Substitutions in a minibinder against a pentapeptide repeat protein

The target is a pentapeptide repeat-containing protein from Pseudomonadota.

Target sequence, possibly a single domain: GAYLGGANLGDANLRGANLGDANLRSANLRGANLGGANLRGAYLGGANLENTKFSDDVIANRAPLFLTGLDYDVLILDQHMQIGCELHSIANWRNFDNDRISKMDGLRARKFWKAHKESLLAICESDGRGLLEQAKEVEPA

Starting binder: MKVLKIREGVIGKTRFQVELVEDDDGFLEVHPPNMADFSKVIRIQYIGTKQETRDFFRRIAALRGN

Co-folded model of the target and the binder:
Amino acid sequence: GAYLGGANLGDANLRGANLGDANLRSANLRGANLGGANLRGAYLGGANLENTKFSDDVIANRAPLFLTGLDYDVLILDQHMQIGCELHSIANWRNFDNDRISKMDGLRARKFWKAHKESLLAICESDGRGLLEQAKEVEPA
Amino acid sequence: MKVLKIREGVIGKTRFQVELVEDDDGFLEVHPPNMADFSKVIRIQYIGTKQETRDFFRRIAALRGN
Repeated sequence: GAYLGGANLGDANLRGANLGDANLRSANLRGANLGGANLRGAYLGGANLENTKFSDDVIANRAPLFLTGLDYDVLILDQHMQIGCELHSIANWRNFDNDRISKMDGLRARKFWKAHKESLLAICESDGRGLLEQAKEVEPA
Repeated sequence: MKVLKIREGVIGKTRFQVELVEDDDGFLEVHPPNMADFSKVIRIQYIGTKQETRDFFRRIAALRGN
């Protein structure tokens, strides 16, 4: 993988980049765009991930969790989780019903979610992810 | 790279495996074992500061730590 230790990649556009197995230790990724990037196996120890973007609307400040070995890869961010190509808030994942899950990828998605929902949400809770979005939005008037 | 601790467990029907690893540069990481023959097991990678990494390992290792 690429060696980028200590690199200054602040505000860099890394959308779709292949950073698999890259050494990004102590790199400055503040404000970088990593939407769609391959980070599998990457080394992010000490990296600055403040305000790093994982989509136009999703910004993360904590090192993500990379979960593999299942039928879909899973990426867990501060308040969002991506399963396969579906990026949603952890609060939304907690509340999706079977019909909504089926619209993502049919029976394959329903089987996956039935098998792994409990464990994925437990991992999120254990690592303090998605906790700020548990409250329902209350409209003021 | 030096493996300091290994933990695996089950949450519901899902298995997970993690290793706490110190690399040659002194960074601590939590990542899956360097083995390719696991299937249907959540393989978790976490890389933060030394303290964050130790805290993460402690938290995740306590999930159904049987």

Every effect on binding here is judged from computed structures, and neither structures nor outcomes are measured.

1. What does Q45F do in the binder's fourth strand? Prediction: The mutant ranks worse than the starting binder, which remains the parent sequence. Binder Q45 makes a backbone hydrogen bond with target F66, whereas the mutant cannot be placed reliably on the target. A bulky ring may fit poorly here, but there are no dependable contacts to confirm that.

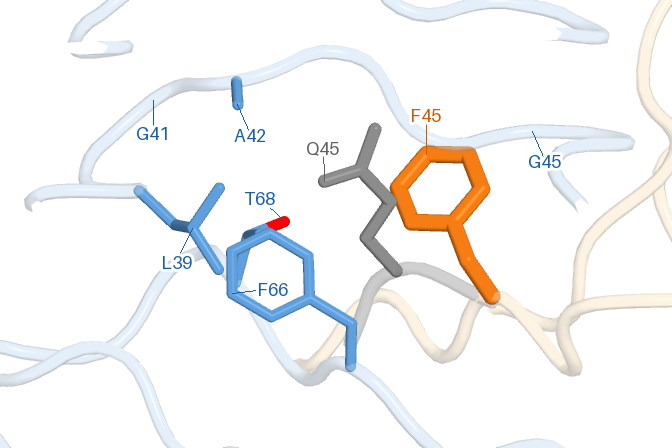
Q45F with target A42, G45, F66 and T68; close-ups show the old side chain in gray, the new one in orange and target residues in blue. Each close-up shows one of several predicted models, with close polar atoms joined by dashes; some don't hold up in repeat predictions, and the text doesn't count them.

2. How does G9A+R58E fare? Prediction: It brings a large predicted gain and becomes the parent sequence. Neither position holds a steady target contact before or after, but the binder shifts its placement. Binder D25 gains a salt bridge with target R25, binder F27 rests against target G46, and binder N34 hydrogen-bonds to the backbone of target G69. The benefit seems indirect and cannot be assigned to either substitution.

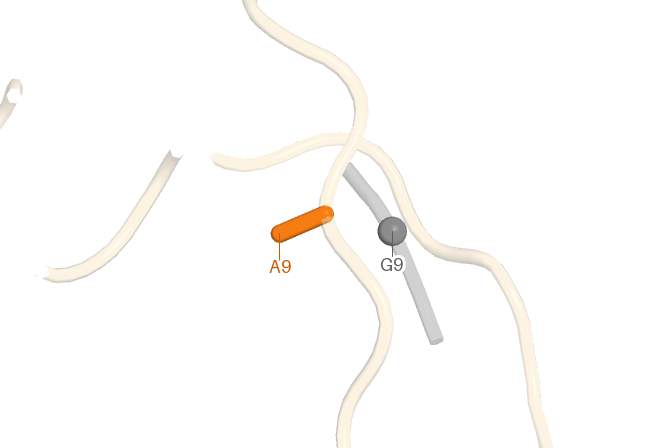
G9A, with the old binder overlaid on the new pose and no target residue near enough to draw.

3. What happens with R59K in the binder's helix? Prediction: It underperforms in silico. Lysine keeps the salt bridge to target D127 but sits near the like charge of target R62. Binder I11 and K13 gain contacts, while binder N34 loses its bond to target G69. Arginine's longer reach may place the charge more suitably.

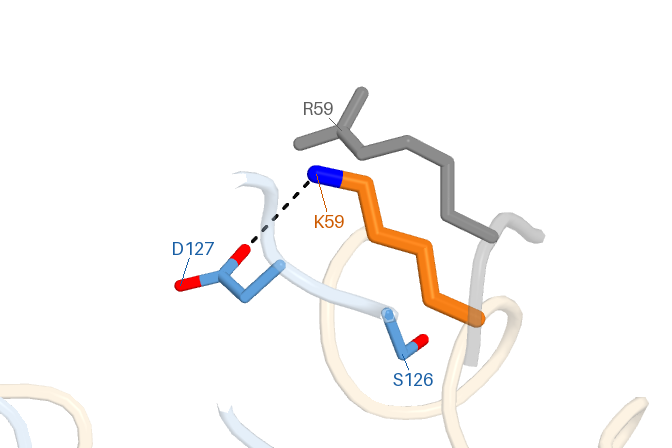
R59K beside target S126 and D127.

4. What is the effect of P32L in the binder's third strand? Prediction: This mutant outperforms the parent sequence in silico and replaces it. Neither residue contacts the target steadily, yet binder Y46 gains a hydrogen bond to target R62, while binder L63 leaves target A122. Proline lacks a backbone NH, so leucine may allow a more regular strand.

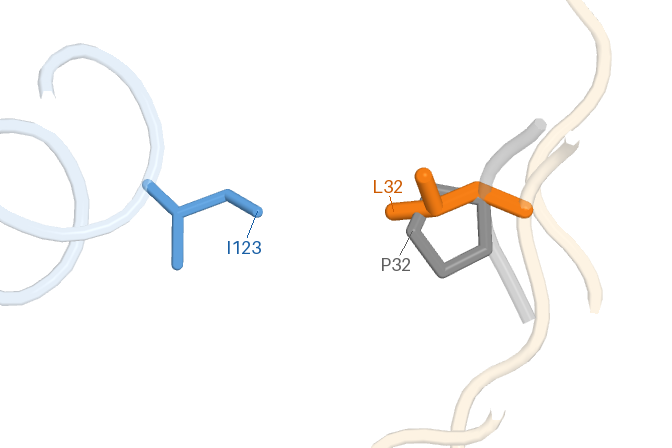
P32L with target I123.

5. How does Q45V+I47F compare? Prediction: It ranks worse. Both positions keep their backbone pairing, but valine loses glutamine's hydrogen bonds to the target backbone at L44 and G45, and its packing against target F66. In the following binder loop, F47 reaches target F66 but gives up target A47 and L49. Either change could be responsible.

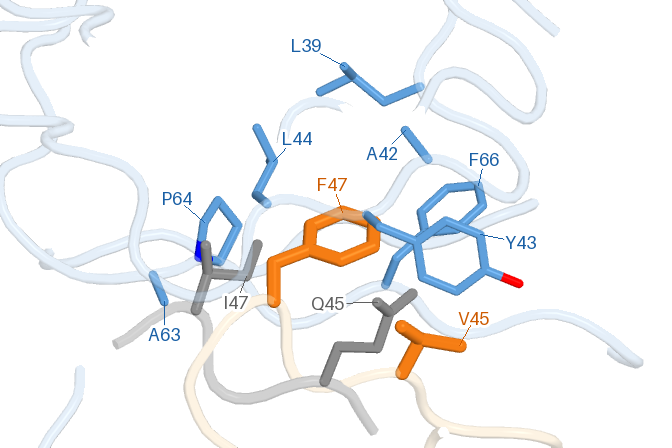
Q45V+I47F with target Y43, L44, P64 and F66.

6. What does R43M do in the binder's fourth strand? Prediction: The ranking is essentially unchanged, and the parent sequence stays. Methionine preserves the backbone hydrogen bond with target T68, which suggests that the main chain matters more here than the charge.

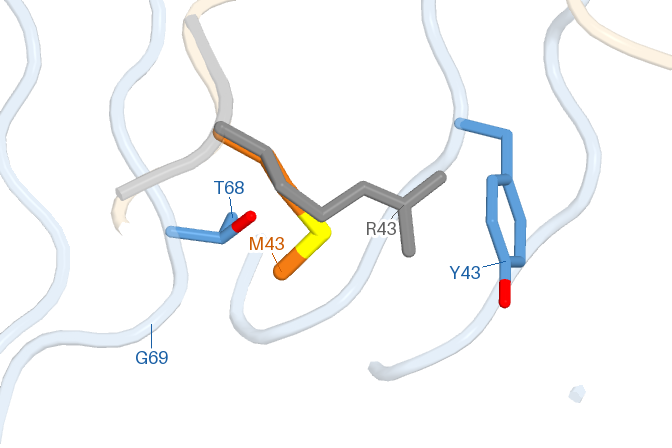
R43M near target Y43, T68 and G69.

7. What about R43Y+I47E? Prediction: The pair is predicted to diminish binding. Binder Y43 keeps the backbone bond to target T68 and adds contact with target G69. Binder E47 loses target A47 and puts a charge against nonpolar target L44, L49 and P64. That mismatch is a plausible cause, though it is not tested alone.

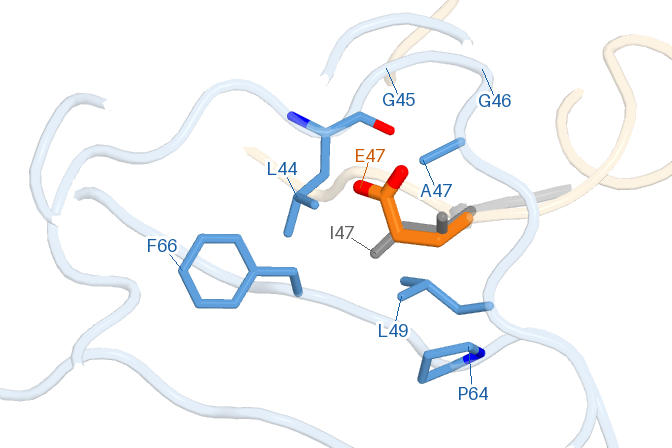
I47E among target L44, A47, L49 and P64.

8. Where does D23E+G48Y rank? Prediction: Far worse than the parent sequence. In the binder's second strand, E23 loses the salt bridge that aspartate makes with target R25. Binder G48 only grazes the target, while tyrosine there lies against target N48, E50 and A63 and bonds to the latter's backbone. The missing bridge or strain in the loop may outweigh these additions.

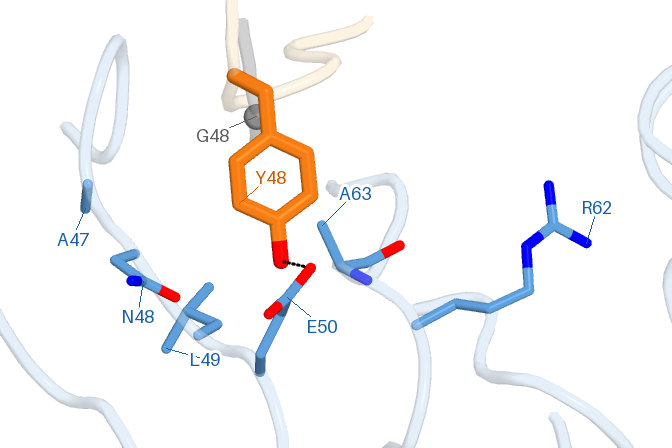
G48Y with target N48, E50 and A63.

9. What follows from A36K in a binder loop? Prediction: It ranks about level and is not carried forward. Alanine only brushes target A115 and H116, whereas lysine packs against target A115 and forms a salt bridge with target D71. The cost of desolvating and ordering the lysine may cancel the benefit.

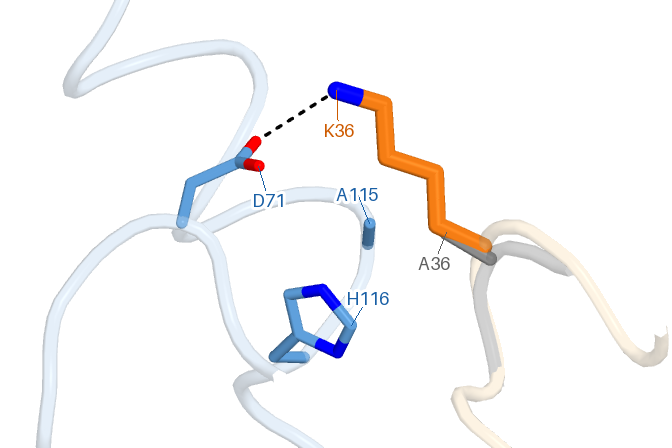
A36K with target D71, A115 and H116.

10. How does L63V, near the binder's C-terminus, perform? Prediction: The result is a predicted loss. Leucine rests on target S126, which the shorter valine hardly reaches. Binder L32 gains contact with target I123, but binder Y46 loses its bond to target R62. Leucine's particular shape may help seat this end of the binder.

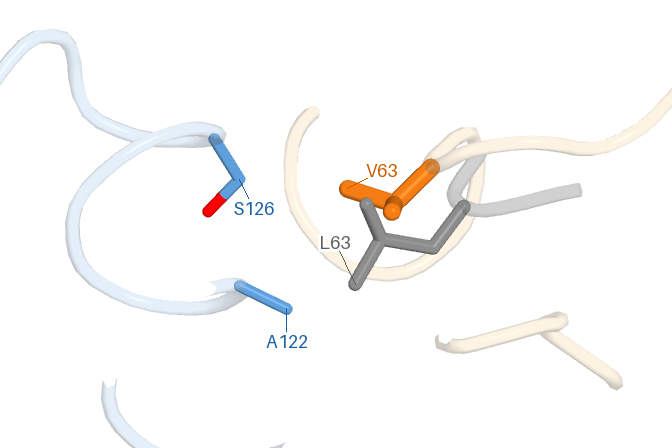
L63V beside target A122 and S126.

11. What does A36D+I44R do? Prediction: It underperforms in silico. Binder D36 has no lasting target contact, where alanine has only faint ones. Binder R44 still lies on target L65 and L67, but brings a charge to leucines that probably suit isoleucine better. Binder I11 also trades target E118 and A122 for I123. The substitutions' effects cannot be separated.

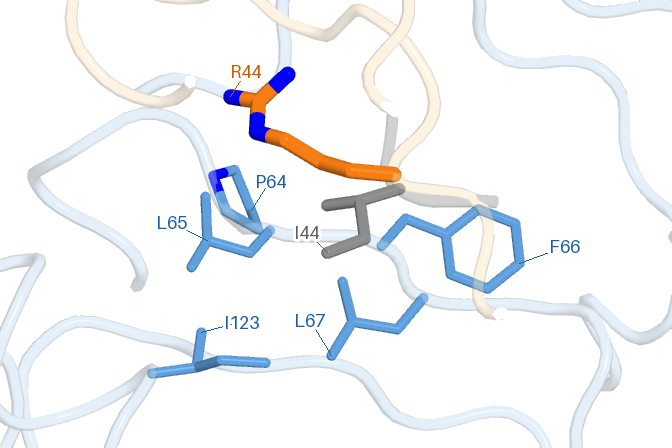
I44R with target L65, L67 and I123.

12. How does I47F+F56W fare? Prediction: It shows a large predicted loss. Binder F47 exchanges target A47 for F66. In the binder's helix, W56 gains a hydrogen bond to target S126 but loses target I123. Binder Q45 and Y46 lose bonds to target L44 and R62, respectively, so the added bulk may disturb the neighboring strand.

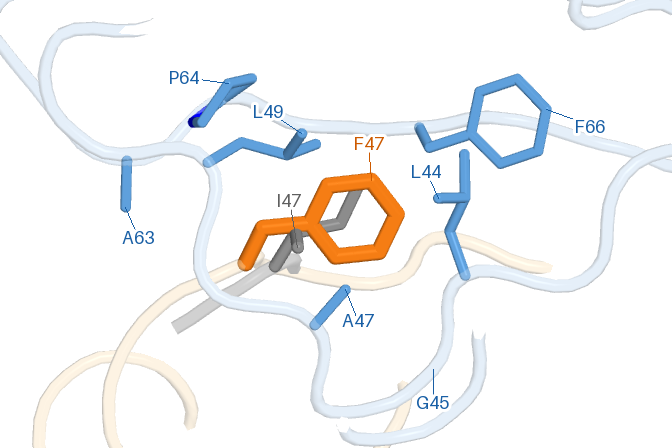
I47F among target L44, L49, P64 and F66.

13. What is the effect of L63H? Prediction: The mutant ranks worse. Histidine keeps leucine's contact with target S126 and adds target E125. However, target R62 loses its bond with binder Y46 and now lies near the like charge of binder R59. As with valine, a different shape here may unsettle nearby contacts.

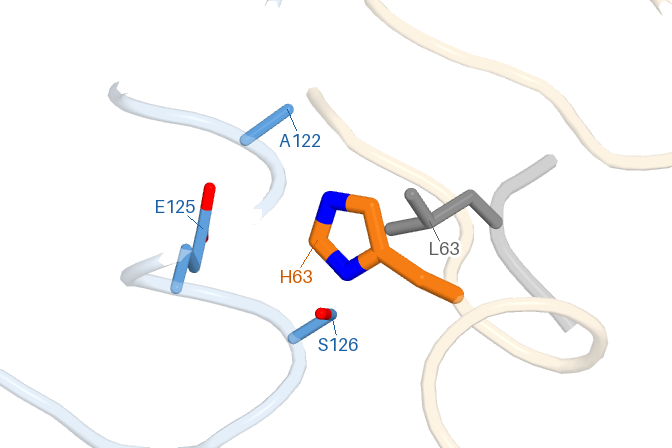
L63H with target A122, E125 and S126.

14. What happens with E29L+F56I? Prediction: The pair is predicted to diminish binding sharply. Binder position 29, in the third strand, has no stable target contact either way. Binder I56 keeps target D127 but loses target L65 and I123, and binder Y46 loses its bonds to target R62 and D127. Lost hydrophobic packing is a likely cause, although E29L may contribute.

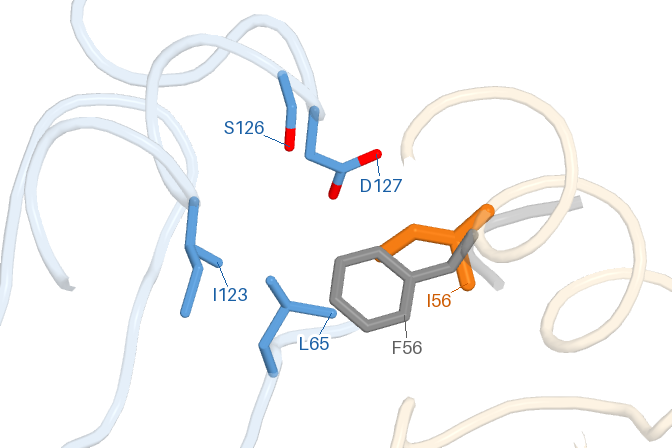
F56I with target L65, I123 and D127.

15. How does I11T+R59N compare? Prediction: It ranks far worse. In the binder's first strand, I11 covers target E118, S119 and A122, while threonine merely skims E118. Neutral N59 in the binder loses the salt bridge to target D127 and most contact with target S126. Both changes withdraw from the same target helix, and either could account for the drop.

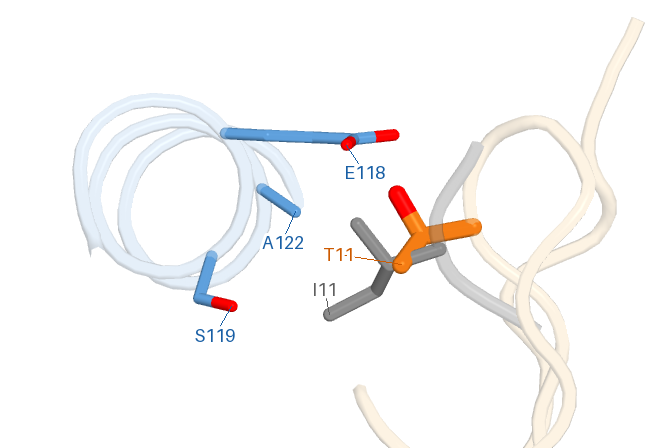
I11T beside target E118, S119 and A122.

16. What about Q45K+F56K? Prediction: It underperforms by a wide margin in silico. Binder K45 still pairs with target F66 but loses the bonds to target L44 and G45. Binder K56 forms a salt bridge with target D127, yet abandons target L65 and I123 and approaches positive target R62. The new bridge apparently cannot offset the combined costs.

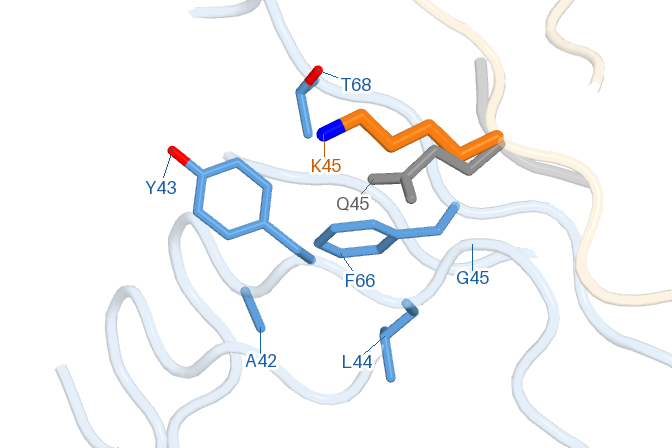
Q45K with target L44, G45 and F66.

17. What does Y46S do in the binder's fourth strand? Prediction: It gives a predicted loss. Tyrosine hydrogen-bonds to target R62, D127 and R129 and packs against target A63, L65 and D127, while serine makes only glancing contacts. Binder I47 also loses its backbone bond with target P64, suggesting that tyrosine anchors the end of the strand.

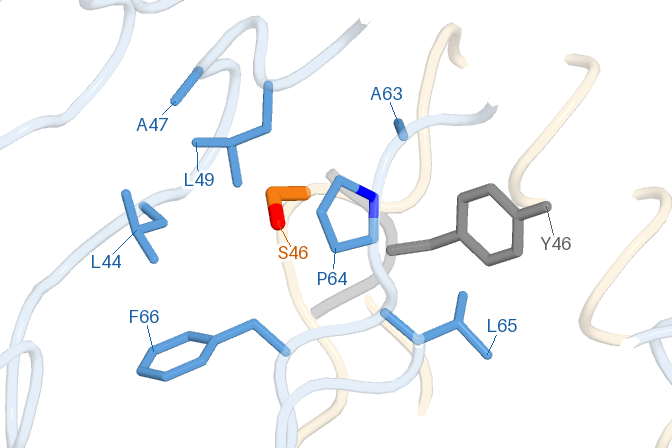
Y46S with target A63, P64, L65 and F66.

18. Where does I42D+G48A rank? Prediction: Far below the parent sequence. Binder I42 sits against target L67 and L70, and aspartate retains only L70. Binder position 48 stays in marginal contact as alanine. A carboxylate on this hydrophobic patch is probably costly, but losing glycine's flexibility could also matter.

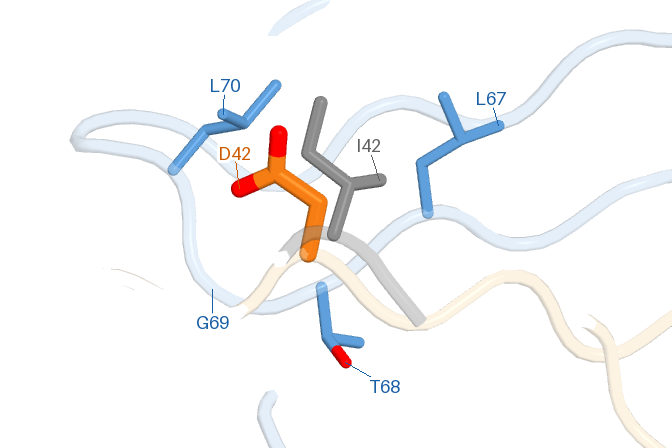
I42D beside target L67 and L70.

19. How does G12P, in the loop after the binder's first strand, perform? Prediction: It ranks worse. Glycine scarcely meets target E118, whereas proline packs against target E118 and A122. Binder I11 loses those same contacts, so proline seems to displace its neighbor instead of extending the interface.

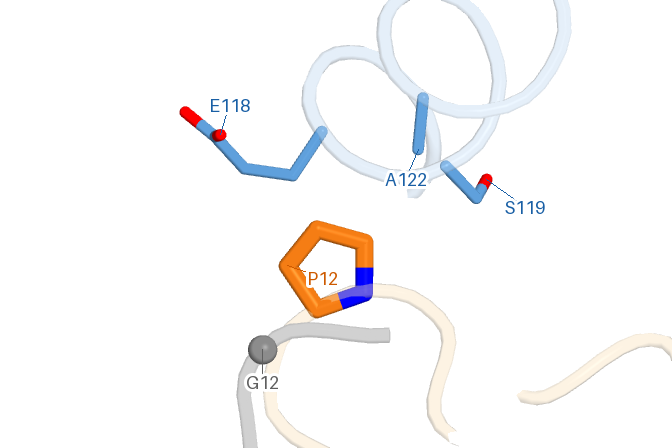
G12P with target E118, S119 and A122.

The best design overall carries G9A+P32L+R58E and ranks far better than the start, with a confidently predicted interface.

Final binder: MKVLKIREAVIGKTRFQVELVEDDDGFLEVHLPNMADFSKVIRIQYIGTKQETRDFFERIAALRGN

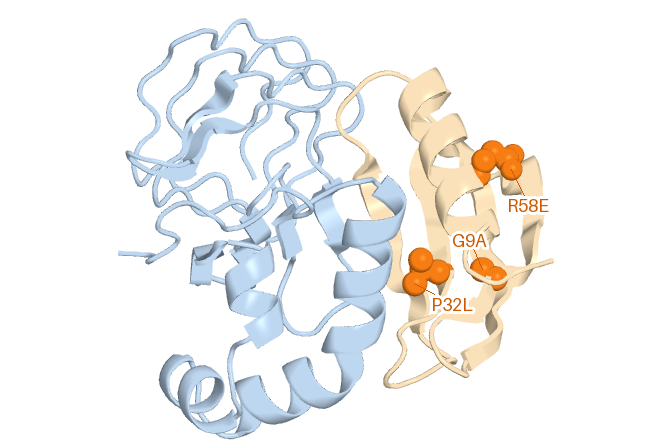
The final complex, with the target pale blue, the binder pale orange and side chains that differ from the start as orange spheres.

What does this target want from a binder? The predictions favor backbone pairing of binder positions 43, 45 and 47 with target T68, F66 and P64. Along that stretch of the binder, they favor isoleucines at 42, 44 and 47 against the target's leucines, glutamine at 45 to reach the target backbone, and tyrosine at 46 for both packing and hydrogen bonds. Against the target helix, they favor hydrophobic binder I11, F56 and L63, with binder R59 bridging to target D127. Acidic binder D23 and D25 complement target R25.

Binder position 43 tolerates methionine and 36 tolerates lysine, while the predicted gains come from positions without steady target contact. The predictions disfavor charges on the hydrophobic patches, resized side chains at the main contacts, and replacement of binder G12 or G48, though much of this evidence comes from paired substitutions. They favor preserving the existing fit over adding a contact at its expense.